The target is dihydroneopterin aldolase from Chloroflexota: MTDRIEIHALRLRCMIGFSEHELKDKQDVIIHMTLFTDLRKGGESDDPNDILNYRTVNKAVIRHVEESRYKTVEALATSIAKVAILECGVPHIQVTVEKPGALRFADSVGVTIERTTADFAAS

The starting design was a 91-residue minibinder: MEYVSDEEADEVFAEVNRIKNKLYKYASENGMEKLESNPEAKKKLNEIKDKQDEFKRKYYVLDEPLSQEEVDELYDLLKQEVDLVLEYVNQ

Here is the predicted structure of the unmutated complex.
């Protein structure tokens, strides 16, 4: 199934990195989220209770990221996926986290990960 | 005191987000290093961003509504941010 909700280019600030300079100031991060979820029931019923509440996801991610201090964008991206899946009930997410201006001559550097509920199930 | 609706506040933050994304894309292509190498400019930019974050935290983290005066201040802070960044990249 390819039904999905997309949250594009959410710009937040957080502490990220492990260098001495990075430990002093918050940095901008840009987050893209694709929430893979079945949209058919809500599309037929027109009932808000039949769709994934992307406002809830957005709020949880903002709170989490702005309070975070991961050393790597990989860890930040993983934690965002975990929040969306475990706290918000998203069954399947693709997360991209970018650090703008981290490399000369590139717009940004970042990572994209994909996670499902199985990735965080107790094993 | 009159508060803006959740839909209106969401639209304000979405617009601020879109404008900041466009600003920093332009700046990264047009000399943002001039601002980043200036400690006083960088400090002032961070102070503006910190004030914007206070409103974002109020609305998204604390679940408190925004007043029209707070929305107006958000747009004023955005204008200050744009003016500051463009001052340095257009040198």
């Amino acid at each position: 199934m390819t039904d999905r909700i997309e949250i594009h280019a959410l710009r937040l600030r957080c502490m990220i990195g492990f260098s001495e300079h990075e430990l002093k100031d918050k940095q901008d991060v840009i987050i893209h989220m694709t929430l893979f979820t079945d949209l058919r029931k809500g599309g037929e019923s027109d009932d808000p209770n039949d769709i994934l509440n992307y406002r809830t996801v957005n709020k949880a991610v903002i709170r989490h990221v702005e309070e975070s201090r991961y050393k790597t964008v990989e860890a930040l991206a993983t934690s965002i996926a975990k929040v969306a899946i475990l706290e918000c009930g998203v069954p399947h997410i693709q997360v991209t986290v970018e650090k703008p201006g981290a490399l000369r001559f590139a717009d940004s550097v970042g990572v994209t990960i994909e996670r499902t509920t199985a990735d965080f199930a107790a094993s | 005191m009159e508060y803006v609706s959740d839909e209106e506040a969401d639209e304000v933050f979405a617009e601020v987000n879109r404008i900041k994304n466009k600003l920093y894309k332009y700046a990264s292509e047009n000399g943002m290093e001039k601002l980043e190498s200036n400690p006083e400019a960088k400090k002032k930019l961070n102070e503006i961003k910190d004030k914007q974050d206070e409103f974002k935290r109020k609305y998204y983290v604390l679940d408190e509504p925004l007043s029209q005066e707070e929305v107006d201040e958000l747009y004023d802070l955005l204008k200050q941010e744009v003016d500051l960044v463009l001052e340095y990249v257009n040198q």

The target site combines a helical stretch, bearing Arg55, Lys59, Ile62, Arg63, Glu66 and Glu67, with strand residues including Ala9, Arg11, Arg13 and Asp28. The binder approached this highly charged surface mainly through helices 1 and 3. Every structure and every effect on binding described here was computed, not measured.

## Variant 1: Gln52→Leu

The binder's Gln52, in helix 3, had no lasting target contact. The predicted effect of leucine on binding was favorable, and the edit was kept. Leu52 made no lasting contact either, but the binder's Lys56 settled against target Leu12 and Glu66 while losing a hydrogen bond to the Arg11 backbone. The benefit was probably indirect, perhaps through a steadier helix.

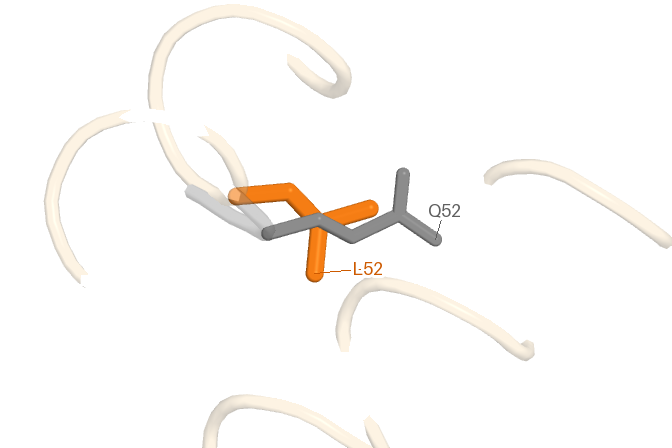
Gln52→Leu, with no target residue near enough to draw; close-ups show old side chains in gray, new ones in orange and target residues in blue. Here and below, any dashes link polar atoms that lie close in one sampled model; the text counts only contacts that most of the models share.

## Variant 2: Lys20→Phe and Tyr60→Glu

Lys20 in helix 1 grazed target Arg11, while Tyr60 in helix 3 lay against target Lys59 and Ile62. With both edits, the target was predicted to be held much more weakly. Phe20 added no contact, and Glu60 retained only Ile62. Losing the ring's broad surface is a plausible cause, though neither edit was tested alone.

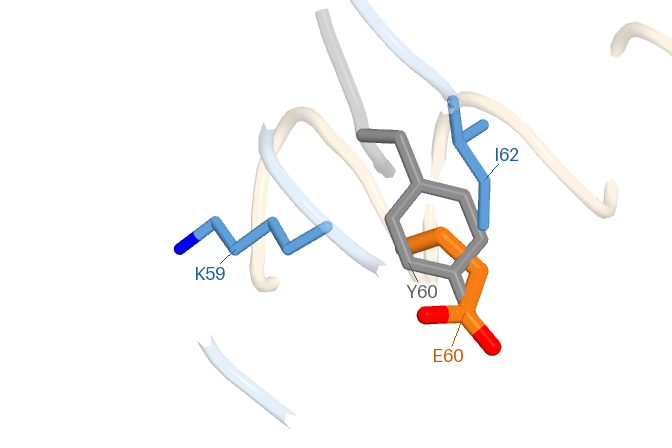
Tyr60→Glu with target Lys59 and Ile62.

## Variant 3: Lys49→His and Arg57→His

In helix 3, Lys49 lay along target Arg13 and formed a salt bridge with Asp28, while Arg57 paired with target Glu67. The edits were computed to be strongly affinity-reducing. His49 hydrogen-bonded to Arg13, but both salt bridges disappeared, as did binder Asp50's with Arg13. Histidine, shorter and mostly uncharged, probably could not replace these long cations.

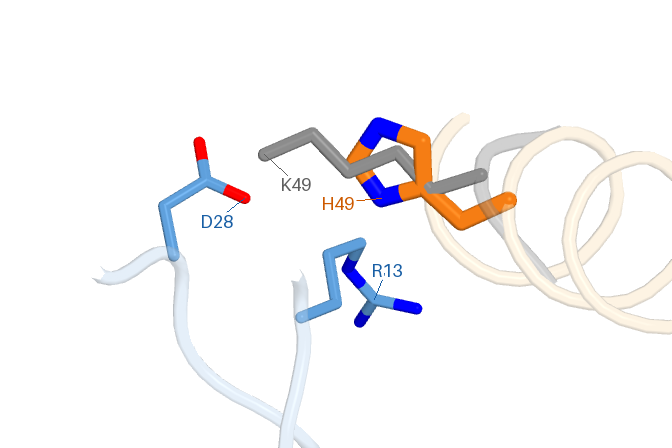
Lys49→His with target Arg13 and Asp28.

## Variant 4: Asp6→Gln

Asp6, early in helix 1, had no persistent partner on the target. Set against the best design so far, the glutamine variant was a weaker predicted binder. Gln6 reached target Arg55, but the binder's Arg57 lost its salt bridge to Glu67, which may have outweighed the gain.

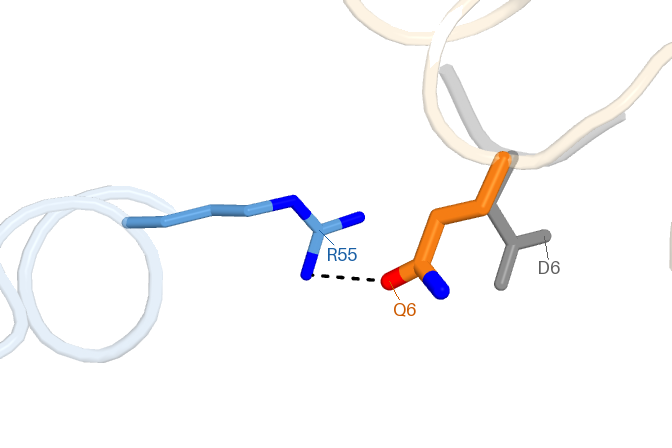
Asp6→Gln with target Arg55.

## Variant 5: Asn46→Ala and Arg57→Ser

Asn46 in helix 3 brushed target Arg13 and Asp25, and Arg57 paired with Glu67. In silico, affinity declined sharply. Ala46 only skimmed Arg13, and Ser57 only Glu66. The missing salt bridge seems the likelier cause, although the edits came together.

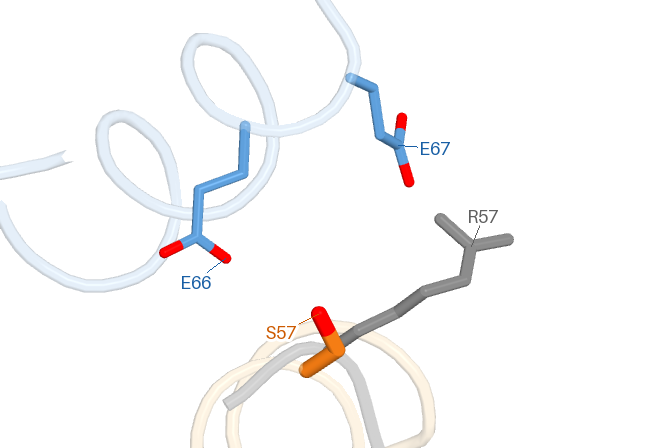
Arg57→Ser with target Glu66 and Glu67.

## Variant 6: Tyr24→His and Lys56→Ala

Tyr24 in helix 1 rested on target Arg11. Lys56 in helix 3 touched target Leu12 and Ile62 and formed a salt bridge with Glu66. Predicted affinity was greatly diminished. His24 still met Arg11, whereas Ala56 lost the target altogether. Lysine had offered both a hydrocarbon stem and a charged tip, but the smaller ring at 24 may also have mattered.

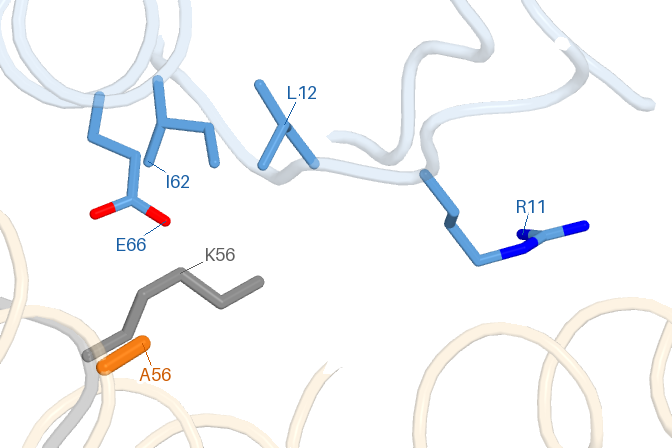
Lys56→Ala with target Arg11, Leu12, Ile62 and Glu66.

## Variant 7: Arg57→Asp

This edit reversed the charge of the binder residue that paired with target Glu67. Its modelled effect on binding was severely detrimental. Asp57 sat near target Glu66, and the binder's Lys56 lost its packing against Ile62 and Glu66. Attraction had apparently become repulsion, suggesting that this acidic patch needs a positive partner.

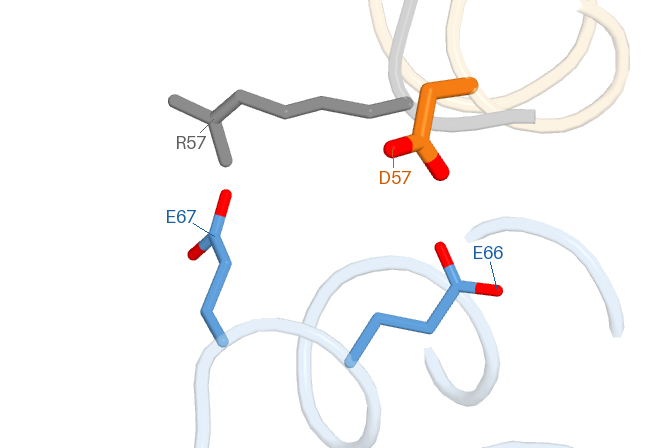
Arg57→Asp with target Glu66 and Glu67.

## Variant 8: Tyr24→Leu and Arg57→Phe

Hydrophobic residues replaced the binder's tyrosine on target Arg11 and its arginine at Glu67. The target was expected to be held far more weakly. The complex could not be modelled reliably, so no new contacts can be described or blame assigned.

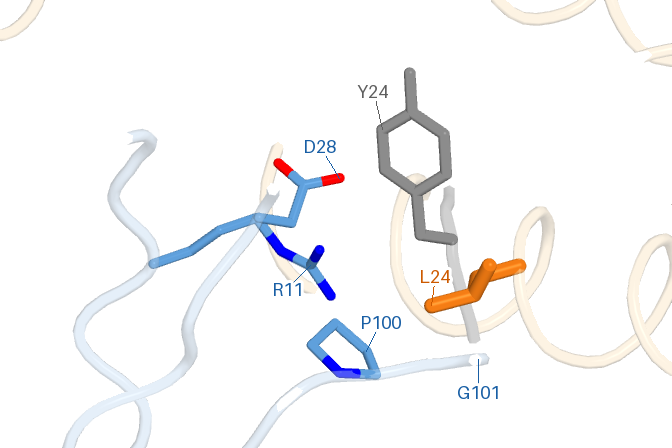
Tyr24→Leu with target Arg11, Asp28, Pro100 and Gly101.

## Variant 9: Tyr24→Arg

Here the binder's ring against target Arg11 was replaced with nothing else changed. The edit was predicted to be strongly affinity-reducing. The binder's placement was again uncertain, so the reason is conjecture: an aromatic ring can lie comfortably against an arginine, whereas another positive charge may repel it.

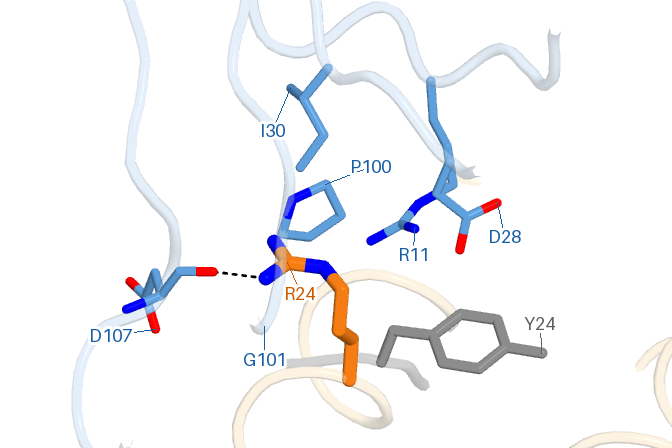
Tyr24→Arg with target Arg11, Asp28, Ile30 and nearby residues.

## Variant 10: Lys56→Arg

The binder's Lys56 spanned target Leu12, Ile62 and Glu66. The arginine variant was modelled as a roughly equivalent binder and was not carried forward. Arg56 kept the hydrophobic contacts and the salt bridge, suggesting that either long cation can serve.

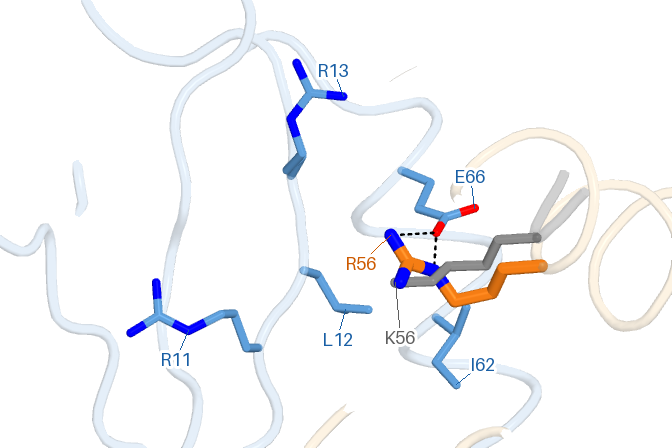
Lys56→Arg with target Leu12, Ile62, Glu66 and nearby residues.

## Variant 11: Lys49→Gln

The binder's Lys49 paired with target Asp28 while lying close to the like-charged Arg13. In silico, affinity declined with glutamine. Gln49 still leaned on Arg13 but lost the salt bridge, so attraction to Asp28 was probably worth more than relief from repulsion.

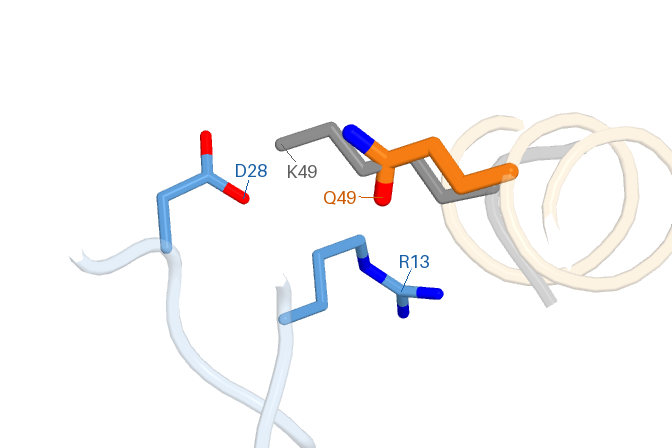
Lys49→Gln with target Arg13 and Asp28.

## Variant 12: Lys20→Val and Asp53→His

Lys20 only skimmed target Arg11. Asp53 in helix 3 formed a salt bridge with target Arg13, close to the acidic Glu66. Computed affinity diminished. Val20 remained marginal, while His53 touched Arg13 and hydrogen-bonded to target Lys26 and Glu66. However, the salt bridges from binder positions 53 and 56 were gone, and the new contacts may not have compensated.

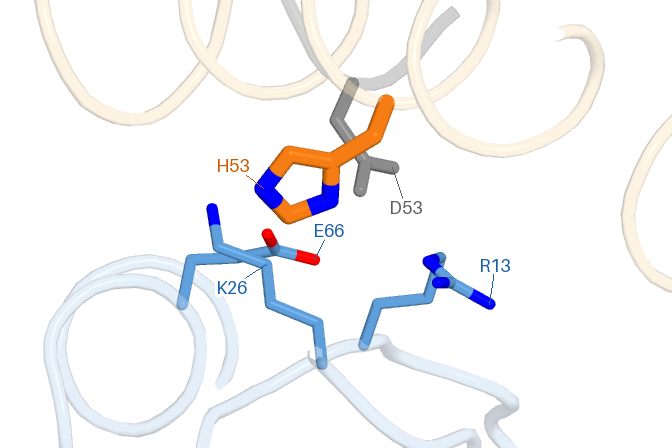
Asp53→His with target Arg13, Lys26 and Glu66.

## Variant 13: Asp6→Gln and Lys56→Arg

These edits combined changes at the binder's unengaged Asp6 and at Lys56, which met target Leu12, Ile62 and Glu66. The predicted effect on binding was favorable, and both were kept. Gln6 rested against Arg55, Arg56 preserved the main lysine contacts, and this time the Arg57–Glu67 salt bridge survived. Singly, the edits had been detrimental and neutral, respectively, and the contacts do not fully explain why they worked together.

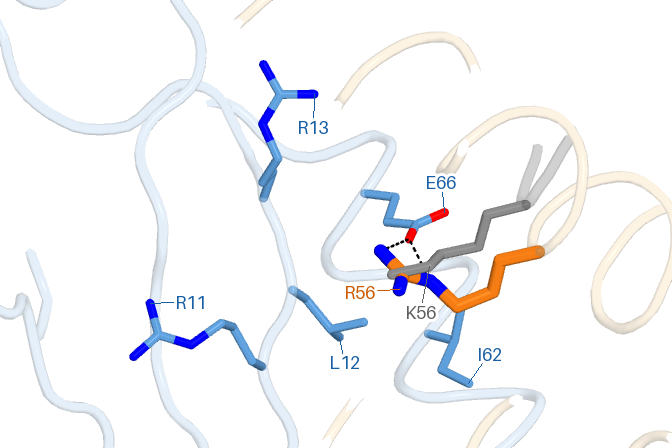
Lys56→Arg with target Leu12, Ile62, Glu66 and nearby residues.

## Variant 14: Asn17→Thr and Arg56→Glu

Asn17 in helix 1 hydrogen-bonded to the backbone of target Ala9 and Arg11, and Arg56 paired with Glu66. The prediction was a far weaker hold on the target. No dependable binding arrangement emerged. Threonine may be too short to reach the strand, and glutamate would be expected to repel Glu66; either could be responsible.

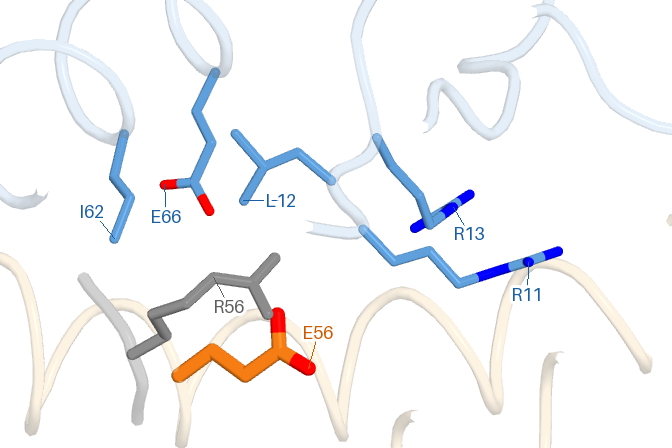
Arg56→Glu with target Leu12, Ile62, Glu66 and nearby residues.

## Variant 15: Ser28→His and Lys49→Gly

The binder's Ser28, in helix 1, grazed target Asp107, while Lys49 engaged target Arg13 and Asp28. The pair was computed to be strongly affinity-reducing. His28 reached target Gly101, but Gly49 offered only a backbone hydrogen bond to Arg13. The lost salt bridge and glycine's tendency to loosen helices are plausible causes.

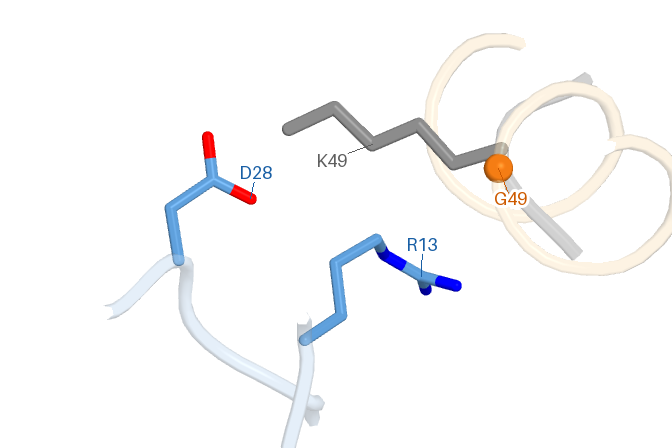
Lys49→Gly with target Arg13 and Asp28.

## Variant 16: Ser28→Tyr and Glu70→Gln

The binder's Ser28 made only glancing contact with target Asp107, and Glu70 in helix 4 had no stable contact. This variant was a stronger predicted binder and became the best design so far. Tyr28 lay against target Gly101, whose lack of a side chain may leave room for a ring. The binder's Arg56 traded Leu12 for a hydrogen bond to the Arg11 backbone, and Tyr60 bonded to target Asn58. Gln70 stayed clear of the target, but its contribution cannot be separated from the tyrosine's.

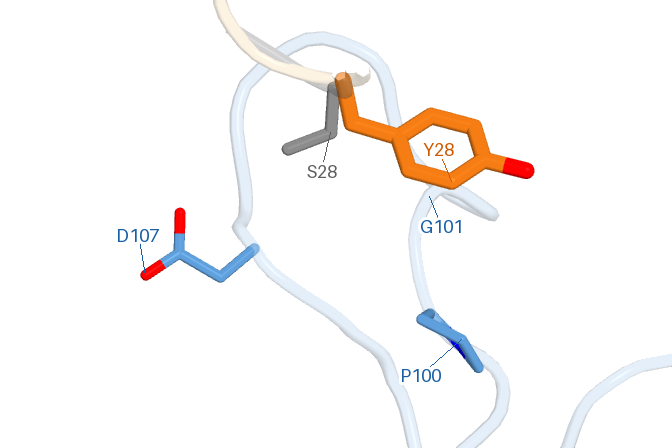
Ser28→Tyr with target Pro100, Gly101 and Asp107.

## Variant 17: Gln6→Phe

The binder's Gln6 rested against target Arg55. With phenylalanine, modelled affinity fell steeply. Phe6 found no lasting partner, and the recently gained hydrogen bonds from binder Arg56 and Tyr60 vanished. Since Asp6 had also lacked a contact, the large penalty may reflect this wider shift more than the loss at Arg55.

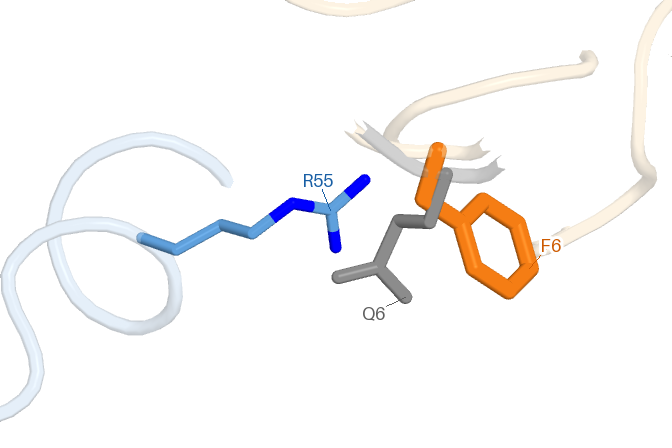
Gln6→Phe with target Arg55.

## Variant 18: Asp53→Ser and Val61→Ile

In helix 3, Asp53 paired with target Arg13 and Val61 touched target Ile62. Expected affinity was much reduced. Ser53 scarcely reached Arg13, Ile61 met Arg63 instead of Ile62, and the binder's Asp63 lost its salt bridge to Arg55. As in variant 12, removing the charge at 53 may have been costly, though it was never tested alone.

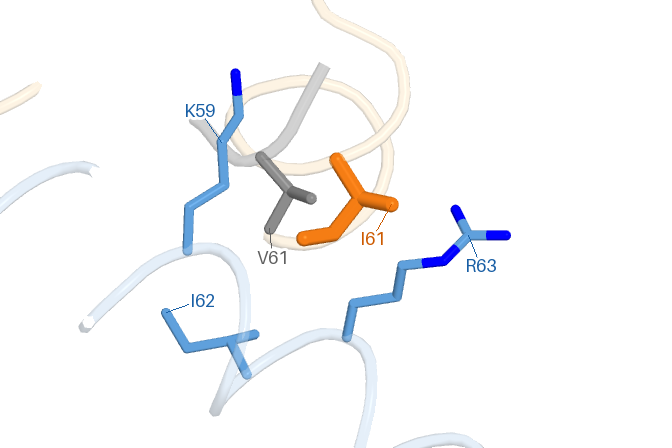
Val61→Ile with target Lys59, Ile62 and Arg63.

## Variant 19: Tyr24→Thr

The binder's Tyr24 still lay against target Arg11. Threonine's predicted effect on binding was highly detrimental. Thr24 kept touching Arg11, but binder Asn17 lost its hydrogen bonds to the target strand and Gln6 left Arg55. The large ring may help seat helix 1 in a way that smaller side chains cannot.

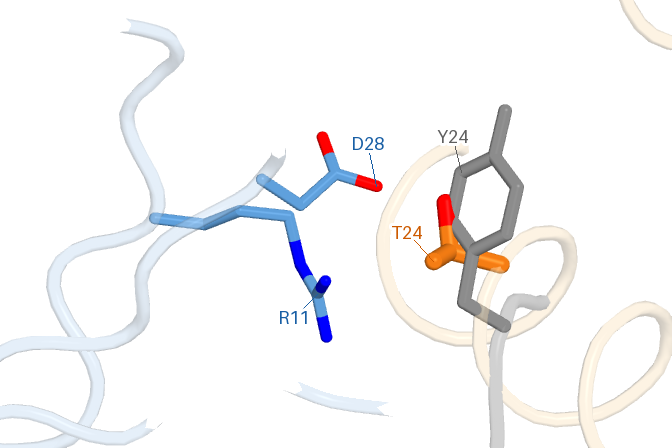
Tyr24→Thr with target Arg11 and Asp28.

## The resulting design

The best design overall was variant 16, carrying Asp6→Gln, Ser28→Tyr, Gln52→Leu, Lys56→Arg and Glu70→Gln. It was predicted to bind far better than the starting design, with a confidently modelled interface.

Its sequence was: MEYVSQEEADEVFAEVNRIKNKLYKYAYENGMEKLESNPEAKKKLNEIKDKLDEFRRKYYVLDEPLSQEQVDELYDLLKQEVDLVLEYVNQ

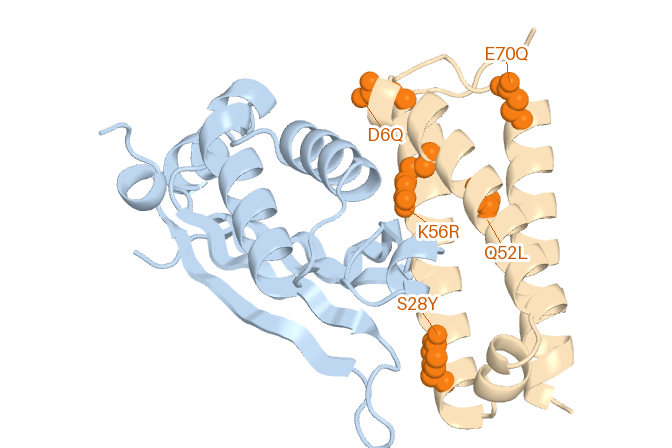
The final complex, with the target pale blue, the binder pale orange and the side chains that differ from the start as orange spheres.

## What the target wants

On binder helix 3, the predictions favor matched charges: lysine at 49 for target Asp28, lysine or arginine at 56 for Glu66 and Ile62, and arginine at 57 for Glu67. Aspartates at 50 and 53 facing Arg13, and Tyr60 over Lys59 and Ile62, also appear worth keeping, on less direct evidence.

On helix 1, they favor tyrosine at 24 against target Arg11, with Asn17 and Asn21 bonding to the strand backbone and Asp10 pairing with Arg55. Leucine at 52 helped without steadily touching the target, whereas Gln6 helped only alongside Arg56, and Tyr28 was tested only with Gln70.

The predictions argue against acidic residues facing Glu66 and Glu67, short or neutral replacements for the salt-bridging residues, removing the ring at 24, and phenylalanine at 6. Extra contacts generally did not pay when an existing salt bridge was lost.